Substitutions in an antibody Fv against a barstar family protein

Our target is a barstar family protein from Enterobacterales: MIFKFYEKYPSLDISQVFCARIDPEIRLSSELLKSFYYLLWFPGYFGFNWDALNDCLCDLSWIDSKKIVIIHEKLPELLDGEKVIYLDILSHAVLSWQDDNALDFEVYFKQEDKQQIEELLTLAKRNEESKG

We start from this Fv, with each chain numbered sequentially: VH: EVQLQQSGAELVRAGSSVKMSCKASGYTYTSKEINWVKQRPGQGLEWIGYIDLDNGVTKYNEKFKGKTTLTVDKSSSTAYMQLRSLTSEDSAVYFCARFLGYGSFGALAYWGQGTTLTVSS VL: DIQMTQTTSSLSASLGDRVTISCRASQDIRKRLNWYQQKPDGTVSLLIYYASKLQSGVPSRFSGSGSGTDYSLTISNLEQEDIATYFCQQKRDGPMTFGGGTKLEIK

Here is the predicted structure of the unmutated complex.
Amino acid sequence: MIFKFYEKYPSLDISQVFCARIDPEIRLSSELLKSFYYLLWFPGYFGFNWDALNDCLCDLSWIDSKKIVIIHEKLPELLDGEKVIYLDILSHAVLSWQDDNALDFEVYFKQEDKQQIEELLTLAKRNEESKG
Amino acid sequence: EVQLQQSGAELVRAGSSVKMSCKASGYTYTSKEINWVKQRPGQGLEWIGYIDLDNGVTKYNEKFKGKTTLTVDKSSSTAYMQLRSLTSEDSAVYFCARFLGYGSFGALAYWGQGTTLTVSS
Amino acid sequence: DIQMTQTTSSLSASLGDRVTISCRASQDIRKRLNWYQQKPDGTVSLLIYYASKLQSGVPSRFSGSGSGTDYSLTISNLEQEDIATYFCQQKRDGPMTFGGGTKLEIK
């Protein structure tokens, strides 16, 4: 699995890790995008849409850290289609940074959300493969 | 299946405006943006900009600001591109296209058939 | 803006040949490079994305490679249906930009 799953909140060395905690009370994609803008210091040209989120998560050159961690205590209660898009963006950001080997980029979710996340990622994969 | 159906060919006078459409269908869990791309005869492709079908957020290539206006009708999943102050330089085929997915880094997997615009003097 | 250059504008080859089409970016684009085929009737199709990933439904004789500023598309065992113009495109920074295209003809 591309994401990390925890039962107990991870112990992180904040002197070495840039950490962004996603508010568990988020219910709108607009709130989520705004949260990322502030938590990860996105540039002023950020467009507040999914394309812009993907671009910024795969760049992050304005943050001077070798390790960035995104932590969820709860999968945000977005619309189901939006959850699929969000998870897809996060998963590809993780894979992109692994391929670049330039930044340690990790995404955490709580263990109790694992099954739902795996189901949603399966839907995202089917969309990509069924376009023949 | 994602499909993009564009409006028909247009023949218009220089100095006027034109508005063409791109209707998206077959939505599953794909990207929300409709991209617009210009191709002049015998030339390459230029990205004009995109509009988000859900919230109307736009991003323009600076080269096309002032020339183009992108709008959306969310209820019909239709994007519109208006070109104003037409000149012969605007004669081209205009495509709409959607990203494969956000993790593809701008890969345009779904293309409309193109709308041919001819600007007469 | 990032300039994408395809120095070969036209290329002729025989059926069964191996053909390589080059694309160079004016700066490092970190494999954010896609390849398109435009058939003579004007139809545009995605072939390769993220430098080397094959789009669903595209024959395995197509492959992509490269990193940094230098990228290439290779067609092995050239077939009649490969008569087309091929474009590279980046989405690393600024507006998305395309190469000028390489027109492939069969002798």

Every structure and outcome here comes from computational prediction, and none from an experiment.

The first candidate, heavy Y102F with light D93R, is predicted to impair binding severely. In the parent sequence, our best design so far, heavy Tyr102 in CDR-H3 rests against target Trp50, Asp51, Asn54, Ile85 and Ile89, while light Asp93 has no stable partner. The variant cannot be placed reliably on the target, so contacts offer no explanation.

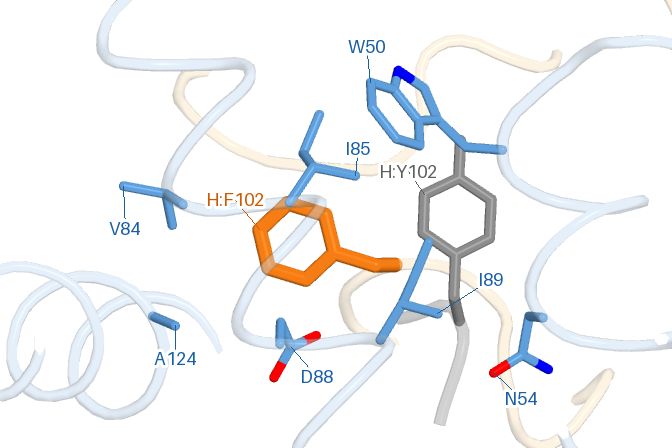
Heavy Y102F is overlaid on the parent pose near target Trp50, Ile85 and Ile89, with the old side chain gray, the new one orange and target residues blue. These views use one predicted model apiece and draw its polar contacts as dashes; the text counts only contacts that most of the models share.

Next, heavy T30A with light D93R is predicted to improve binding. Heavy position 30 only grazes the target, before and after. Light Arg93 in CDR-L3, however, gains a salt bridge to target Asp59 and a hydrogen bond to Ser61. Light Arg92 also reaches that aspartate, although light Arg32 loses its bridge to target Asp100. Replacing a negative charge with a positive one beside an acid is the likely benefit. Both substitutions enter the parent sequence.

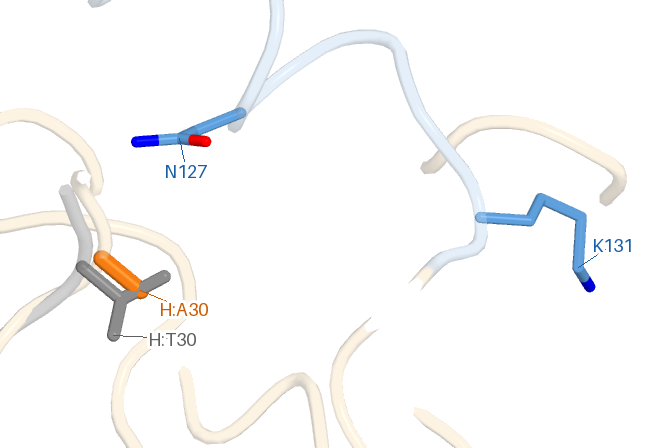
Heavy T30A is shown with target Asn127 and Lys131.

Heavy Y50F with light S56D/R93K is predicted to impair binding greatly. Phenylalanine lacks the hydroxyl of heavy Tyr50, which hydrogen bonds to target Asn49 and Asp51. The light substitutions alter residues that engage target Asp59, Ser61 and the Glu129 backbone. With no dependable pose, we cannot say which change matters.

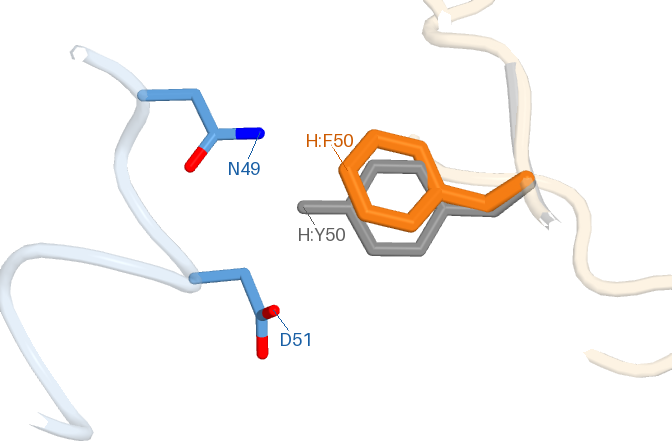
Heavy Y50F is overlaid on the parent pose beside target Asn49 and Asp51.

Now take heavy F99Y/G103I with light K91R, which is predicted to impair binding sharply. In the parent sequence, heavy Phe99 lies against target Asp51, light Lys91 pairs with target Asp51 and Asp55, and heavy Gly103 skims the surface. All three replacements are larger, so crowding is plausible, though no reliable structure confirms it.

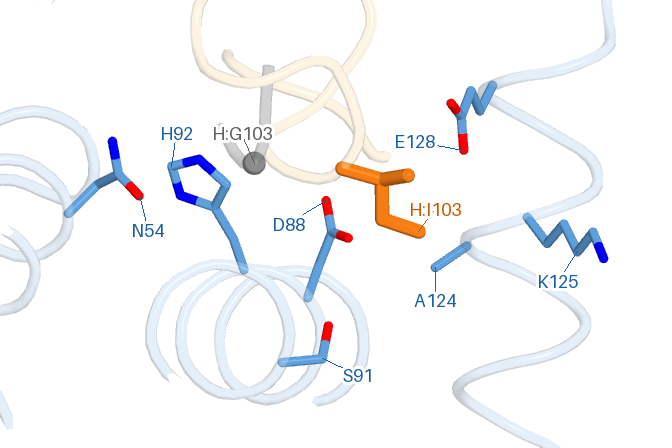
Heavy G103I appears among target Asn54, Asp88 and His92.

For heavy Y29H/Y102W/G103L, the prediction is badly impaired binding. Heavy Tyr29 in CDR-H1 normally covers target Gly81, Val84 and Leu123, a nonpolar patch that histidine may suit less well. CDR-H3 gains bulk at two positions as well, and the resulting pose is too uncertain to interpret.

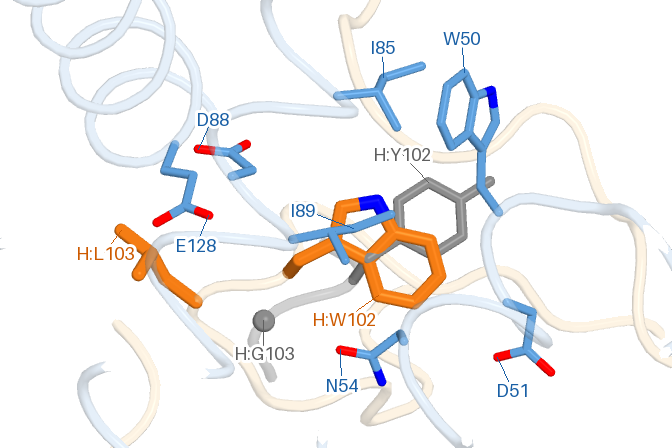
Heavy Y102W/G103L is drawn with target Trp50, Asn54, Ile85 and Ile89.

Pairing heavy G103F with light Y50N is also predicted to impair binding strongly. Heavy Phe103 finds no lasting contact, and its neighbors suffer: heavy Tyr102 loses its backbone hydrogen bond to target Asn54, and heavy Phe105 leaves target Cys58. Light position 50 switches its hydrogen bond from target Asp99 to His92. CDR-H3 may need its glycine to sit properly.

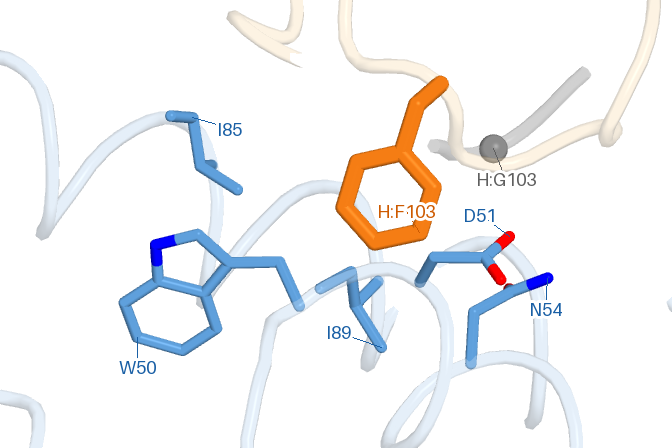
Heavy G103F is shown near target Trp50, Asn54 and Ile89, with the parent overlaid on the new pose.

Heavy Y29N/E33Q/Y50R is predicted to impair binding severely. Heavy Arg50 forms a salt bridge with target Asp55, and heavy Gln33 meets target Asp51. But the pose shifts, heavy Asn29 leaves the nonpolar patch, and three CDR-H3 aromatics lose packing contacts. New polar contacts apparently cannot pay for those losses.

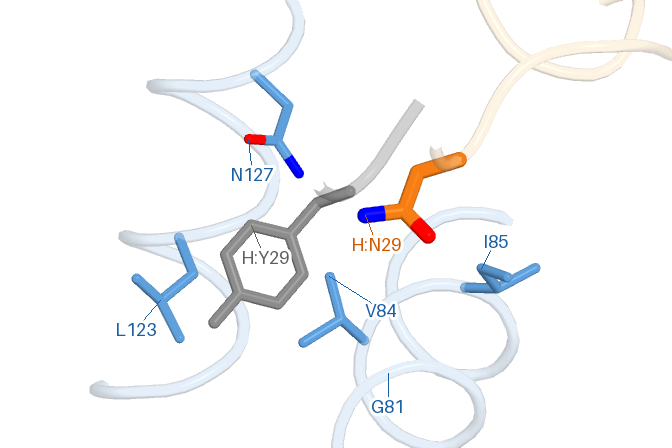
Heavy Y29N appears with target Gly81, Val84 and Leu123.

With heavy F105I and light S56N, we get a large predicted impairment of binding. Heavy Phe105 lies against target Cys58 and Ser96, whereas isoleucine contacts target Ile89, and heavy Tyr29 and Tyr102 both lose contacts. Light position 56 moves its hydrogen bond from the backbone of target Glu129 to that of Glu128. A branched side chain may be a poor stand-in for the flat ring.

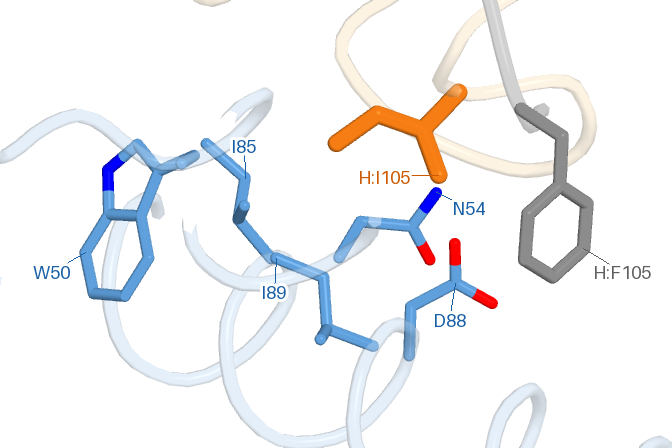
Heavy F105I is shown near target Asp88 and Ile89, with the parent overlaid on the new pose.

The next candidate, heavy F99L/Y102S with light Y50Q, is predicted to impair binding greatly. It removes three aromatic rings, including the broadly packed heavy Tyr102 and light Tyr50, which hydrogen bonds to target Asp99. No trustworthy pose emerges, but serine seems too small to fill a tyrosine's place.

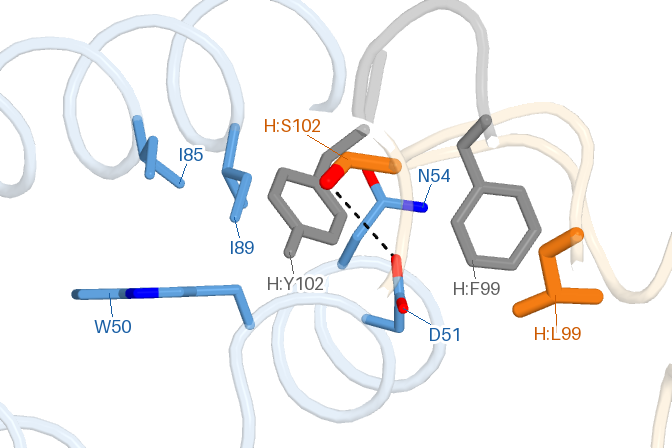
Heavy F99L/Y102S is drawn with target Trp50, Asp51 and Ile85.

What about heavy Y102R with light R32Y? This too is predicted to impair binding sharply. It puts a charge where a ring meets the target's tryptophan and isoleucines, and removes light Arg32, which hydrogen bonds to target Ser96 and the Cys58 backbone. Either could be costly, and the variant's placement is unresolved.

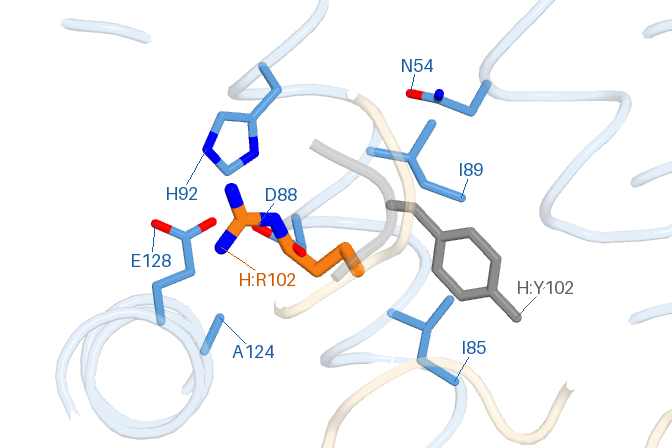
Heavy Y102R is overlaid on the parent pose near target Ile85, Asp88 and Ile89.

Heavy E33V/Y102F is predicted to improve binding. Heavy Glu33 only brushes target Asn49 and Asp51, whereas valine packs against that aspartate, plausibly relieving repulsion between acids. Heavy Phe102 keeps all the tyrosine's contacts. Hydrogen bonding to target Asp51 and Asn49 passes from heavy Tyr50 to heavy Ser31 and Asp52, although the latter sits near target Asp51's like charge.

Both substitutions are carried forward. Notice that the parent sequence now contains both changes from our first candidate, so their effect seems to depend on the surrounding residues.

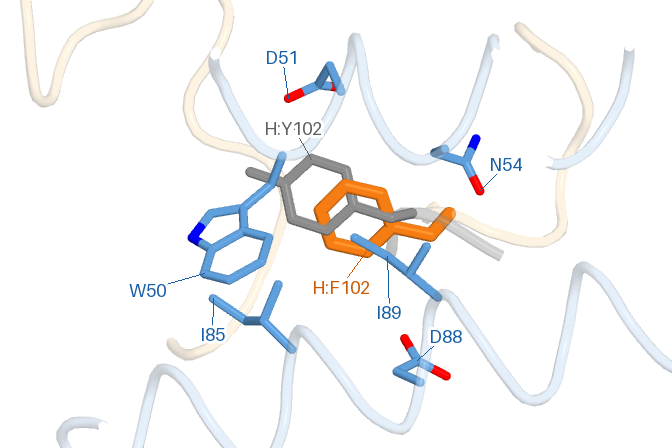
Heavy Y102F appears among target Trp50, Asp51, Asn54, Ile85 and Ile89.

From here, heavy K32Y/V57S/G101N is predicted to impair binding. Heavy Tyr32 gains packing against target Trp50 and Ile85, heavy Ser57 trades packing on target Gly47 for hydrogen bonds, and heavy Asn101 reaches target Glu128. Heavy Asp52 does lose its bond to target Asn49, but the contacts mostly look favorable and do not explain the result.

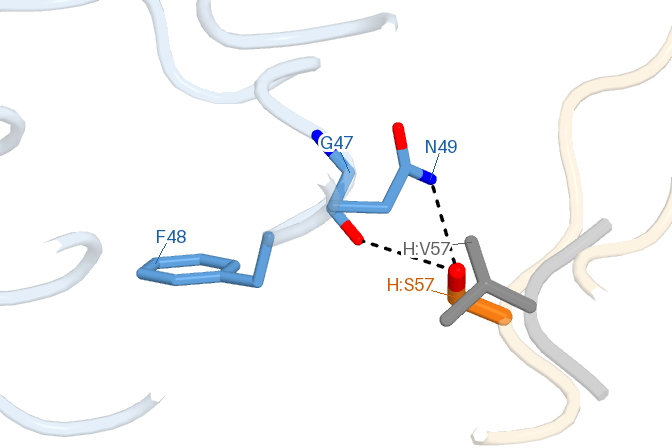
Heavy V57S is shown beside target Gly47, Phe48 and Asn49.

Combining heavy F99K/G101N with light P95Q is predicted to improve binding. Where heavy Phe99 now hardly meets target Asp51, lysine makes a salt bridge to it and a hydrogen bond to target Asn54. Heavy Asn101 rests on target Glu128, and light Gln95 has no stable contact. Light Arg92 and Arg93 lose their bridges to target Asp59, with Arg93 settling against target Tyr45. The lysine's charge pairing is an attractive explanation, though it is never tested alone. All three join the parent sequence.

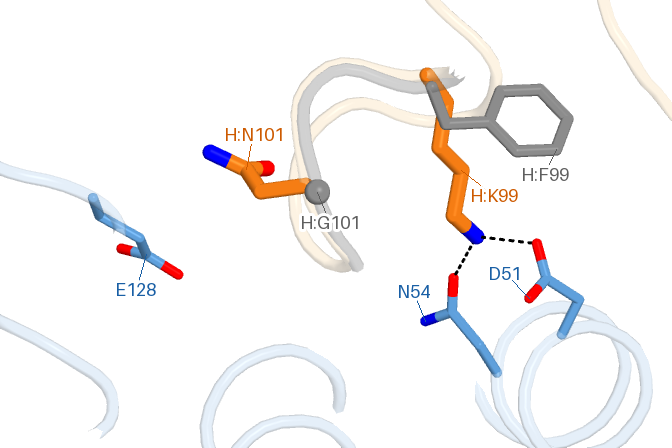
Heavy F99K/G101N is drawn with target Asp51, Asn54 and Glu128.

For heavy K59M with light R30K, the prediction is impaired binding. Heavy Met59 touches target Tyr45 but cannot donate lysine's hydrogen bond to its backbone. Light Lys30 keeps the salt bridge to target Asp100, yet loses arginine's contacts with target Cys58 and Trp97. Conserving charge, it seems, does not replace arginine's broad, hydrogen-bonding end group.

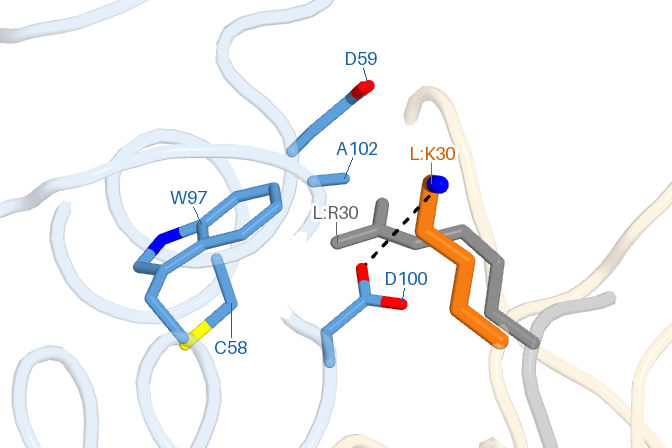
Light R30K appears with target Cys58, Trp97 and Asp100.

Heavy Y50T/N101R is predicted to impair binding severely. Heavy Arg101 leaves target Glu128 for a salt bridge with Asp88, and heavy position 50 loses a marginal contact with target Asn49. Elsewhere, heavy Tyr29 and Lys59 lose hydrogen bonds. The local changes hardly explain so large an effect, which suggests a wider disturbance.

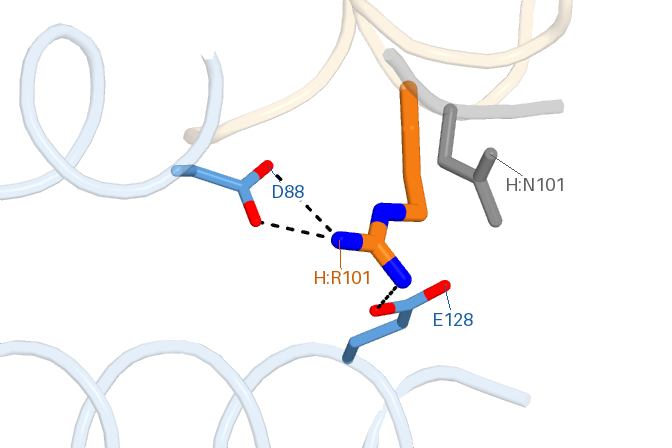
Heavy N101R is shown with target Asp88 and Glu128.

Then comes heavy V33N/K99G/F102Y, predicted to impair binding greatly. Heavy Gly99 gives up the lysine's bonds to target Asp51 and Asn54, and heavy Asn33 only grazes that aspartate. Heavy Tyr102 keeps most of the ring's contacts and heavy Tyr50 regains its hydrogen bonds, so I suspect the lost salt bridge and valine packing.

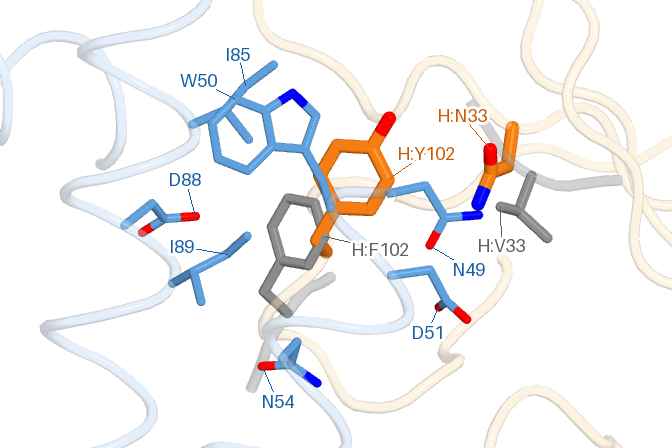
Heavy V33N/F102Y is drawn with target Asn49, Trp50, Asp51 and Asn54.

The best design overall carries heavy T30A/E33V/F99K/G101N/Y102F and light D93R/P95Q, and is predicted to bind far better than the start: VH: EVQLQQSGAELVRAGSSVKMSCKASGYTYASKVINWVKQRPGQGLEWIGYIDLDNGVTKYNEKFKGKTTLTVDKSSSTAYMQLRSLTSEDSAVYFCARKLNFGSFGALAYWGQGTTLTVSS VL: DIQMTQTTSSLSASLGDRVTISCRASQDIRKRLNWYQQKPDGTVSLLIYYASKLQSGVPSRFSGSGSGTDYSLTISNLEQEDIATYFCQQKRRGQMTFGGGTKLEIK

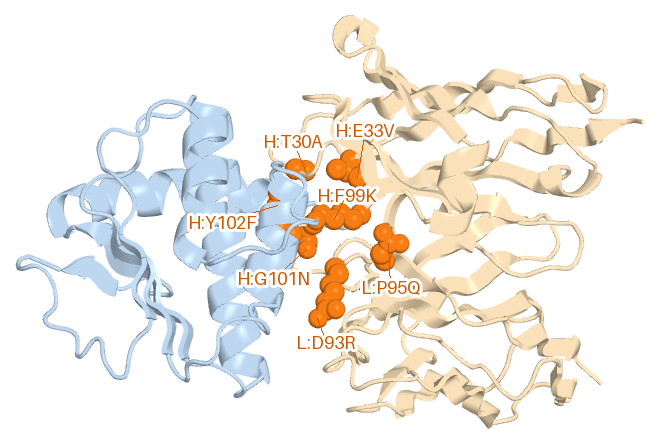
The final complex has the target in pale blue, the binder in pale orange and side chains that differ from the start as orange spheres.

So what does this target want? The predictions favor aromatic rings at three heavy positions: Tyr29 on target Val84 and Leu123, Phe102 on target Trp50, Ile85 and Ile89, and Phe105 on target Cys58 and Ser96. Around them, they favor positive charges facing acids: heavy Lys99 at target Asp51, light Lys91 at target Asp55, and light Arg30 and Arg32 at target Asp100. They also favor a small nonpolar residue at heavy 33 and a hydrogen bond donor at heavy 59.

They disfavor bulk at heavy Gly103, nonaromatic residues at heavy 102, replacing Tyr50 in either chain, and new salt bridges bought at the cost of established packing. Because every candidate changes several residues, each of these preferences remains an inference.